# Fitting a minibinder to the protease Prp

A tyrosine stands out on one helix of Prp, the ribosomal processing cysteine protease of Clostridia, offering a broad ring and a hydroxyl group among small alanines and threonines. The target site includes this helix and a neighbouring one.

Target sequence: MITVNIVRDKSGFIWQYIVDGHAGYDEAGKDIICAAVTAVAYTGINALMELAGIKSYGLENGYMICSVPTDISPELKEKVSIILETVAVGFKQLELSYGDYVTVLDEEV

The binder has 79 residues in three helices and starts as: MSKEEKQEEAAMKLAQAATKLYKKIIEGEFDDVSEEEVKELLAEPLEDLDEANGGQIDVPPMVKVFAAQAETLKKLLKS

Co-folded model of the target and the binder:
Amino acid sequence: MITVNIVRDKSGFIWQYIVDGHAGYDEAGKDIICAAVTAVAYTGINALMELAGIKSYGLENGYMICSVPTDISPELKEKVSIILETVAVGFKQLELSYGDYVTVLDEEV
Amino acid sequence: MSKEEKQEEAAMKLAQAATKLYKKIIEGEFDDVSEEEVKELLAEPLEDLDEANGGQIDVPPMVKVFAAQAETLKKLLKS
């Protein structure tokens, strides 16, 4: 089971996503799904760097973290939001295709 | 190179191609992005990812993932 946590503030701005829960499990078919989730997660991280100039990447034993500073300009927040909402759709599409193996949690804090 | 390292590299290559897709849409280069256009732009990275995972990645759902992203991005860019 792979869990993707999308973290929003009270205004609905996505400032973090976390990919967790598949560390060390390599079964046929599950490796493919893990690779797909990883590709979408890396897309967000790479896009933030190349298109918004933000270093967001974190990697902790078996899970990935993308975090955005919340004290950025409104113009930069808009670009980040466009990128991260697009990434979130990618995770939700993977959940639709592979719902037995991928769960997306979309939460405000 | 280990299987995990090959998978990591293939996932990053796909992410870089997807970032180029995002950039092209943001810059207004795609007026209408279809699933077929996404498939063409991402064909090589998707084949590399499939190969790194021992084959048999279901490519049509992956294309649908990135096509949905392209459509969402276009909607978000509307005023």

All structures and outcomes here are computed predictions, untested by experiment. Mutations always refer to the binder, and each variant is compared with the baseline, the best design so far. Mutations carry forward only when a variant becomes the new baseline.

## The first helix and its neighbours

What happens with A15G and Y22W in the first helix, plus I57L in a loop? Predicted binding is about unchanged. Trp22 keeps the tyrosine's contacts with target Thr43, Ala47 and Thr86 and adds Val87, but Gly15 only grazes target Tyr42 and Thr43, where alanine was packed. Leu57, like isoleucine, rests on target Ile32. Gains and losses may cancel.

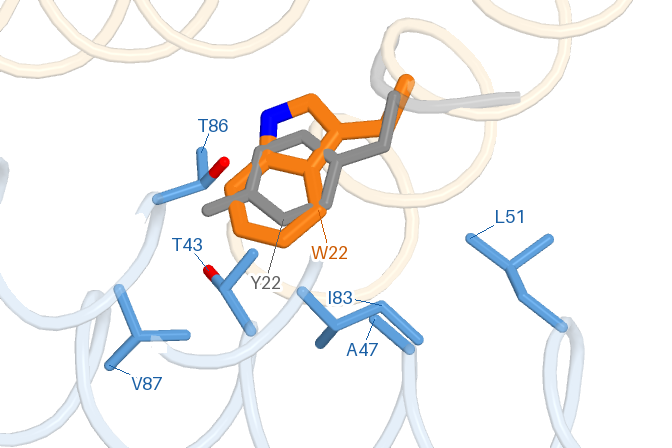
Y22W near target Thr43, Ala47, Thr86 and Val87, with the old side chain gray, the new one orange and target residues blue. Throughout, dashed lines are the polar contacts of just the one model drawn; a bond that most other predictions lack is treated as absent in the text.

How do K3R, L49F and L73R, one in each helix, fare? The calculation disfavors them. Phe49 and Arg73 press closer to the target than the leucines did, at its Ala35, Ala39 and Ile82. However, the salt bridge from Lys3 to target Asp31 disappears, and binder Ala11, Leu14 and Asn53 lose packing, perhaps because the added bulk shifts the fit.

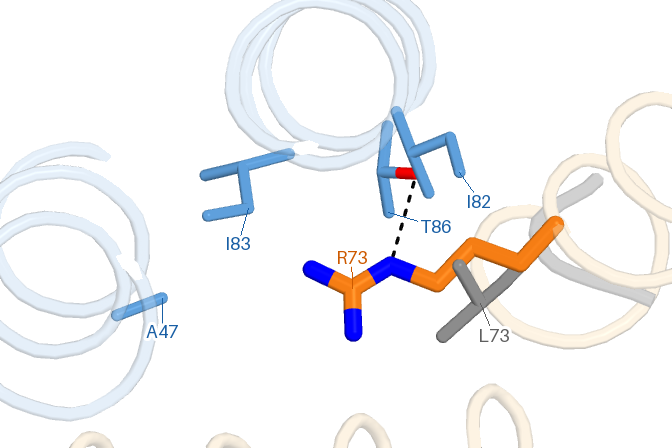
L73R beside target Ile82, Ile83 and Thr86.

What follows from Y22Q, with L77M near the binder's end? This variant is expected to be a weaker binder. Gln22 only skims the patch that the ring covered, and binder Glu8 and Ala11 stop packing against target Tyr42. Met77 settles onto target Ile82, apparently too little compensation for the lost nonpolar contact.

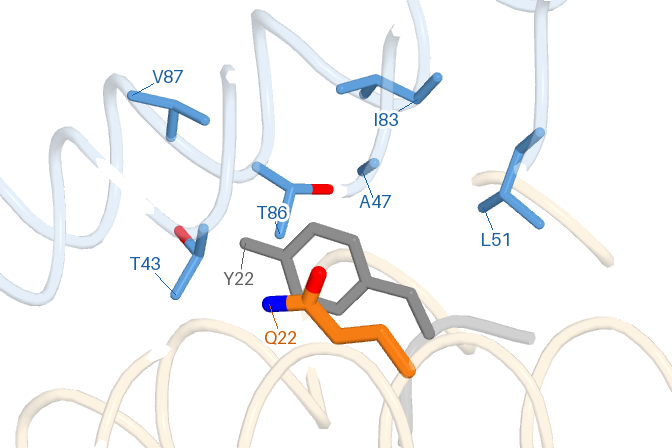
Y22Q among target Thr43, Ala47 and Thr86.

## Along the third helix

What do F66Y and L77P do in the third helix? Weaker binding is predicted. Both positions remain marginal to the interface, while binder Ala68 leaves target Gln93 and binder Leu73 meets target Thr86. The contacts explain little, though proline lacks a backbone amide hydrogen and may fray the helix.

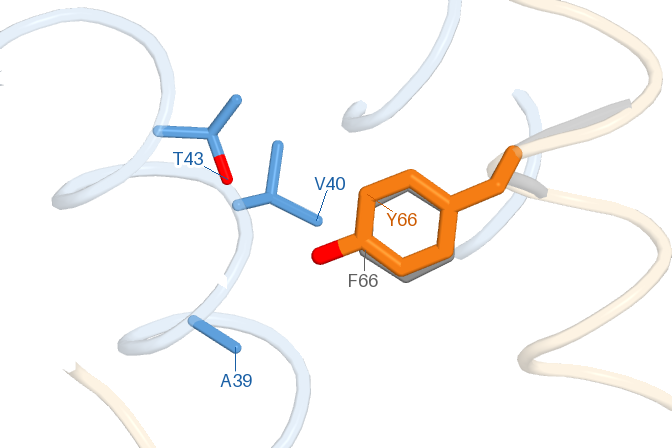
F66Y near target Ala39, Val40 and Thr43.

How does the same helix take V65Y, L76H and L77V? The calculation strongly disfavors them and finds no reliable placement for the binder. In the baseline, Val65 fits against target Gly90, Gln93 and Leu94, and Leu76 covers target Ile82. Tyrosine may be too large for the first spot, and histidine too polar for the second.

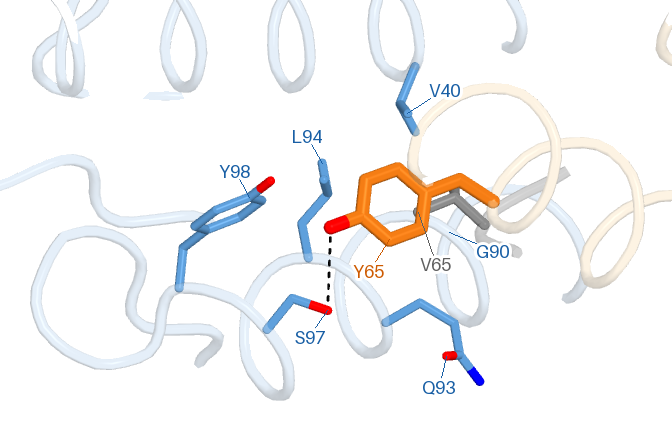
V65Y with target Gly90, Gln93 and Leu94.

What if Q69E in this helix accompanies E8D in the first? The variant is expected to be a stronger binder and becomes the baseline. The shorter Asp8 preserves both the hydrogen bond and the packing with target Tyr42. Glu69 stays against target Thr86 and Gly90 but, lacking glutamine's amide, no longer donates a hydrogen bond to the Thr86 backbone. Binder Tyr22 now reaches target Val87. These changes do not clearly explain the gain.

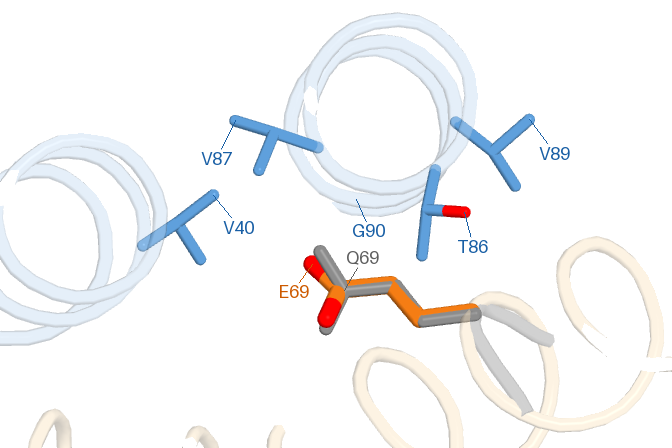
Q69E beside target Thr86 and Gly90.

Where do Y22W, V65T and F66Y leave the design? The calculation rates it about level with the baseline. Trp22 and Thr65 keep their predecessors' contacts. Where phenylalanine made only glancing contact, Tyr66 hydrogen-bonds to target Thr43 and the backbone of target Ala39. Packing lost by binder Ala11 and Ala18 may offset this.

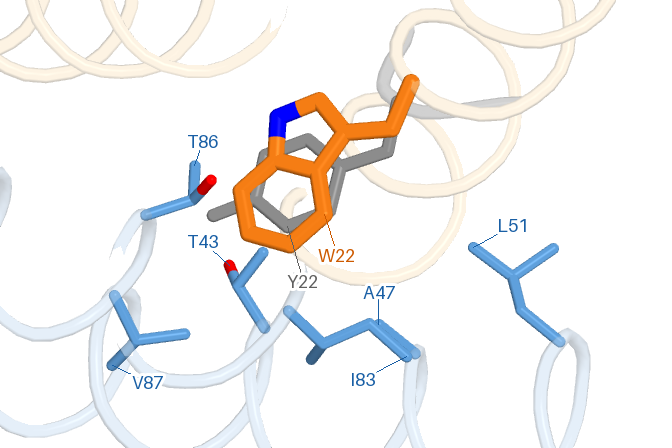
Y22W among target Thr43, Ala47, Thr86 and Val87.

What comes of L73Y, with E4L near the binder's start? The pair is disfavored by the calculation. Position 4 makes no lasting contact either way. Tyr73 lies against target Ile82, Ile83 and Thr86, which leucine at most brushed, while binder Tyr22 trades target Val87 for Leu51. Crowding between the rings may outweigh a new salt bridge from binder Lys23 to target Glu50.

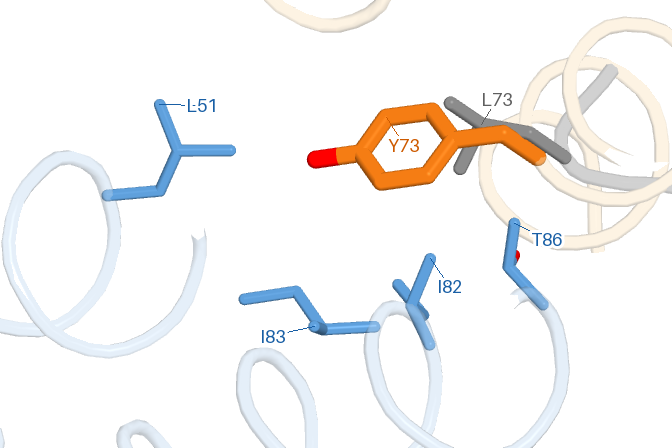
L73Y next to target Ile82, Ile83 and Thr86.

## The face opposite the target's tyrosine

How does the first helix respond to D8S, T19I and Y22M? A much weaker binder is expected. Ser8 loses the hydrogen bond to target Tyr42, and Ile19, having no hydroxyl, loses the one to target Asn46. Met22 retains only target Ala47 from the ring's broad patch. Any of these losses could contribute.

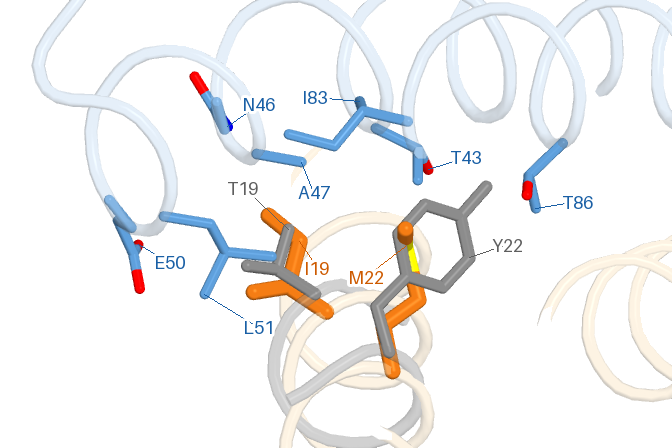
T19I and Y22M near target Asn46, Ala47 and Leu51.

What is the effect of A11K, L49A and L73N? They are heavily disfavored by the calculation, which yields no dependable bound structure. Binder Ala11 nestles among target Thr38, Ala39 and Tyr42 in the baseline, probably leaving no room for lysine. The two leucines hardly reach the target, but replacing them could loosen the binder's own core.

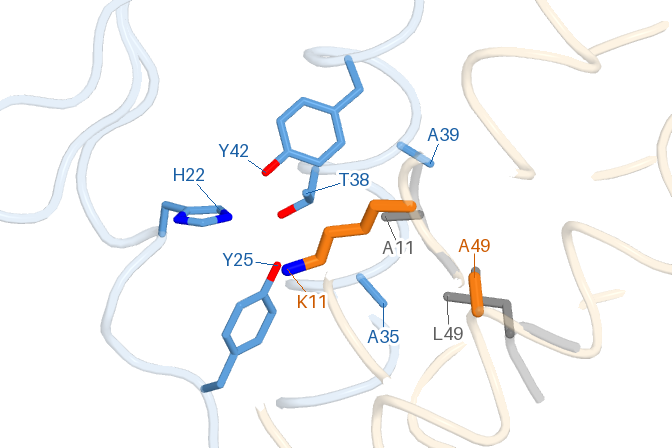
A11K and L49A, laid onto the earlier design's pose, near target Ala35, Thr38, Ala39 and Tyr42.

## The loop and the helix ends

What do K3H, E69T and the loop mutation D58M change? Expected binding stays much the same. Met58 packs against target Ile32 and Ala36, a nonpolar surface that aspartate scarcely used. In exchange, His3 gives up the salt bridge to target Asp31, and the shorter Thr69 keeps target Thr86 but not Gly90.

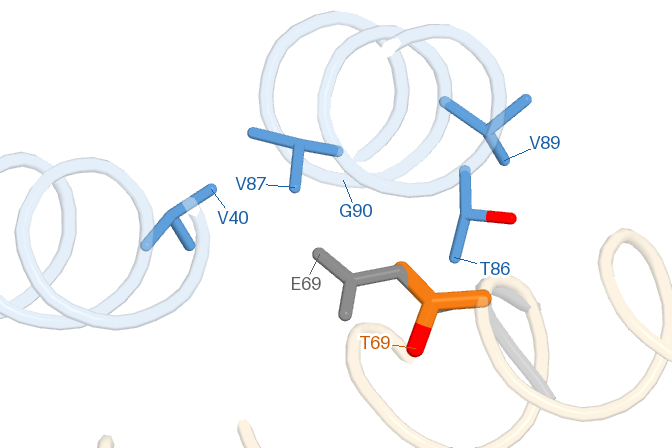
E69T beside target Thr86 and Gly90.

And E4M, Q56N and L76V? This variant is expected to bind more weakly. Position 4 still has no stable partner, and loop residue 56 loses only a faint touch. Val76 still meets target Ile82. It may cover that residue less well than leucine, but the contacts give no clear cause.

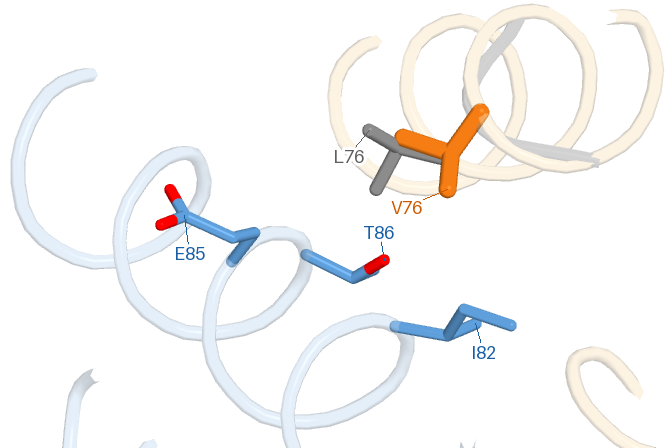
L76V near target Ile82, Glu85 and Thr86.

## The centre of the site and its rim

What happens when K3R joins A11M and A15D? The calculation disfavors this variant by a wide margin. Asp15 gains hydrogen bonds to target Thr43 and Asn46, but Met11 keeps only target Thr38, and Arg3 loses the salt bridge. Binder Asp8 and Met12 both let go of target Tyr42, suggesting that larger side chains in place of the alanines wedge the helices apart.

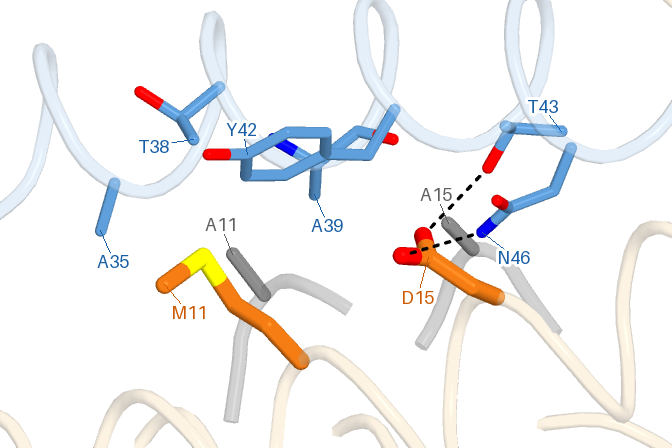
A15D and A11M facing target Thr38, Tyr42, Thr43 and Asn46.

How do A15G and Y22W fare alongside P61V, early in the third helix? The calculation favors the combination, which becomes the baseline. Val61 packs against target Ser97 and Tyr98, which proline only brushed. Trp22 extends the ring's patch to target Ile83, and binder Thr19 adds packing with target Asn46, while Gly15 makes just light contact. A15G and Y22W were neutral with I57L, which hints at a role for Val61, but that baseline was different and no mutation is isolated.

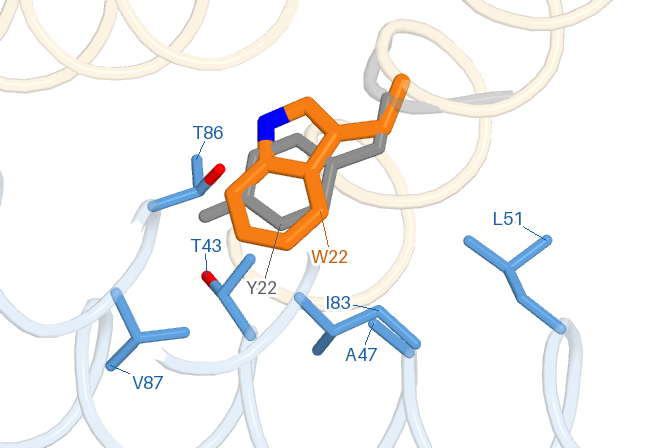
Y22W among target Thr43, Ala47, Ile83, Thr86 and Val87.

What results from Q7R and A18H in the first helix? Far weaker binding is predicted. Arg7 newly reaches target Ala35, and His18 adds a hydrogen bond to target Thr43, against which alanine simply rested. Yet binder Asp8 parts from target Tyr42, and binder Leu14 from target Ala39. The new contacts seem to cost the helix its close seating.

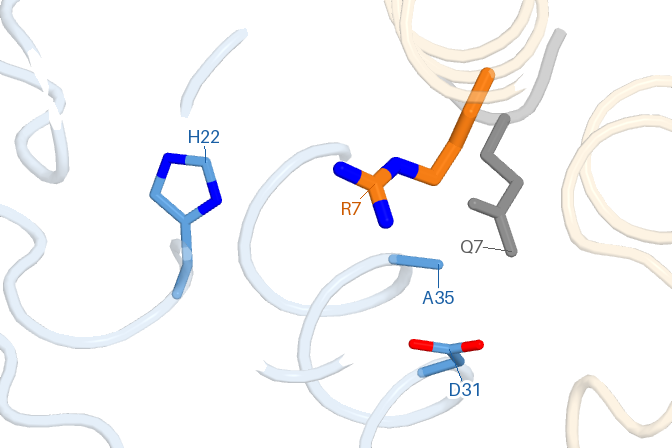
Q7R near target His22, Asp31 and Ala35.

What about F66Y together with Q56K in the loop? The calculation shows no clear preference. Tyr66 turns a light touch on target Thr43 into a hydrogen bond, and Lys56 remains peripheral. A hydroxyl must shed water to bond at an interface, which may leave little net gain.

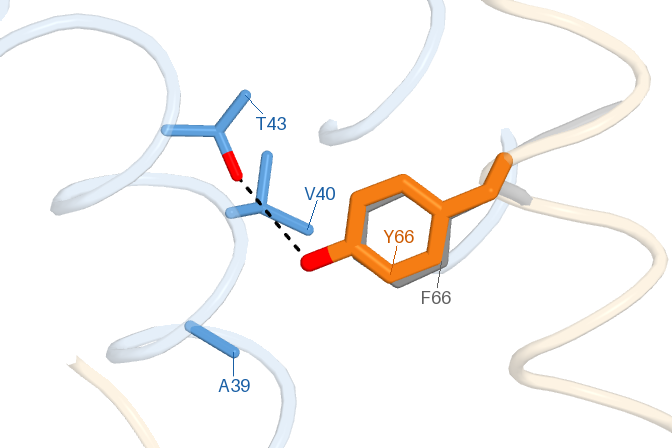
F66Y beside target Ala39, Val40 and Thr43.

How do A11G and Q16V combine with N53L in the second helix? The variant is expected to be a much weaker binder. Gly11 loses alanine's snug fit against target Thr38, Ala39 and Tyr42, and binder Asp8 again releases that tyrosine. Val16 stays marginal, while Leu53 closes on target Ala35. The missing methyl group may leave a gap or make the helix too flexible.

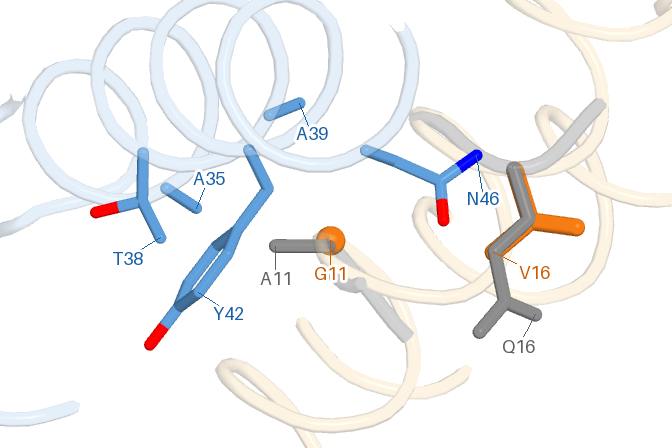
A11G and Q16V near target Thr38, Ala39, Tyr42 and Asn46.

## The target helix bearing Thr86

What do A17K, W22L and V65T bring? Predicted binding holds roughly steady. Position 17 stays clear of the target, and Thr65, similar in shape to valine, keeps the same contacts. Leu22 retains only target Thr86 from the tryptophan's patch. A new hydrogen bond from binder Thr19 to the backbone of target Thr43 may compensate, so a ring at position 22 appears dispensable here.

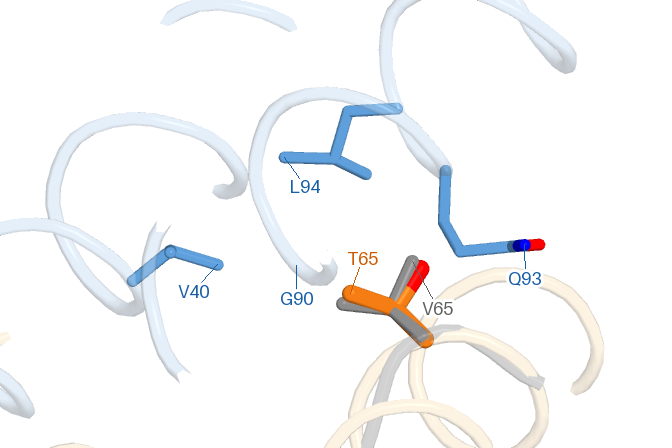
V65T against target Gly90, Gln93 and Leu94.

How do E69I and L76Q in the third helix compare with the baseline? They are strongly disfavored by the calculation. Ile69 keeps glutamate's contacts with target Thr86 and Gly90, whereas Gln76 only grazes target Ile82, which leucine covered. Losing that hydrophobic pairing is a plausible cause, though the change at position 69 may also matter.

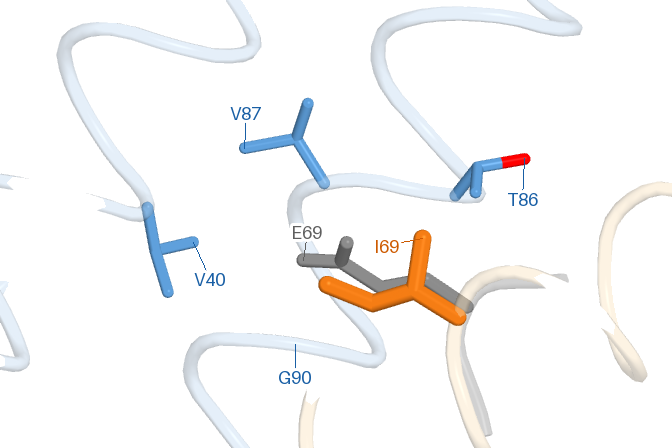
E69I beside target Thr86, Val87 and Gly90.

## The whole interface

The best design carries E8D, A15G, Y22W, P61V and Q69E. It is expected to be a much stronger binder than the start, and its interface is modelled with confidence.

Final sequence: MSKEEKQDEAAMKLGQAATKLWKKIIEGEFDDVSEEEVKELLAEPLEDLDEANGGQIDVPVMVKVFAAEAETLKKLLKS

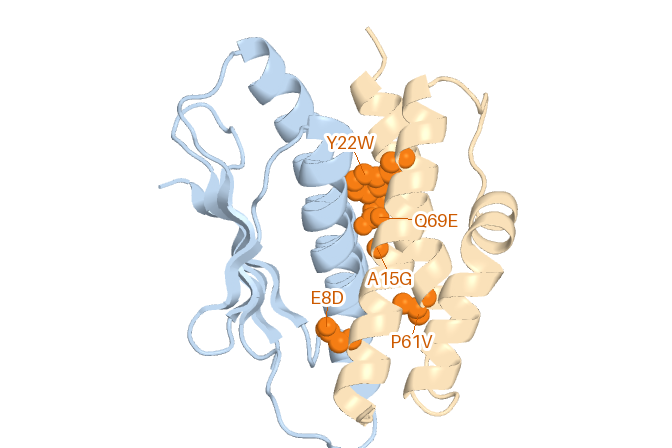
The final complex, with the target pale blue, the binder pale orange and side chains that differ from the start as orange spheres.

Because mutations came in groups, preferences at single positions are inferences. The predictions favor a first helix seated closely against target Tyr42 and Thr43, with an acidic residue at binder position 8 to bond with the tyrosine, alanine at 11 and 18, and alanine or glycine at 15. Binder Thr19 supplies a hydroxyl for target Asn46. Binder position 22 suits a hydrophobic side chain: tryptophan spans both target helices, though leucine can be tolerated.

On the binder's third helix, the predictions favor valine at 61 against target Ser97 and Tyr98, compact valine or threonine at 65 over target Gly90, and leucine at 76 on target Ile82. Glutamate at 69 fits beside target Thr86, with threonine also tolerated.

The calculation disfavors variants that enlarge binder positions 11, 15, 18 or 65, shrink Ala11 to glycine, replace Leu73 or Leu76, or put proline at 77. Extra hydrogen bonds elsewhere do not rescue predicted binding in the variants that lose their hold on target Tyr42.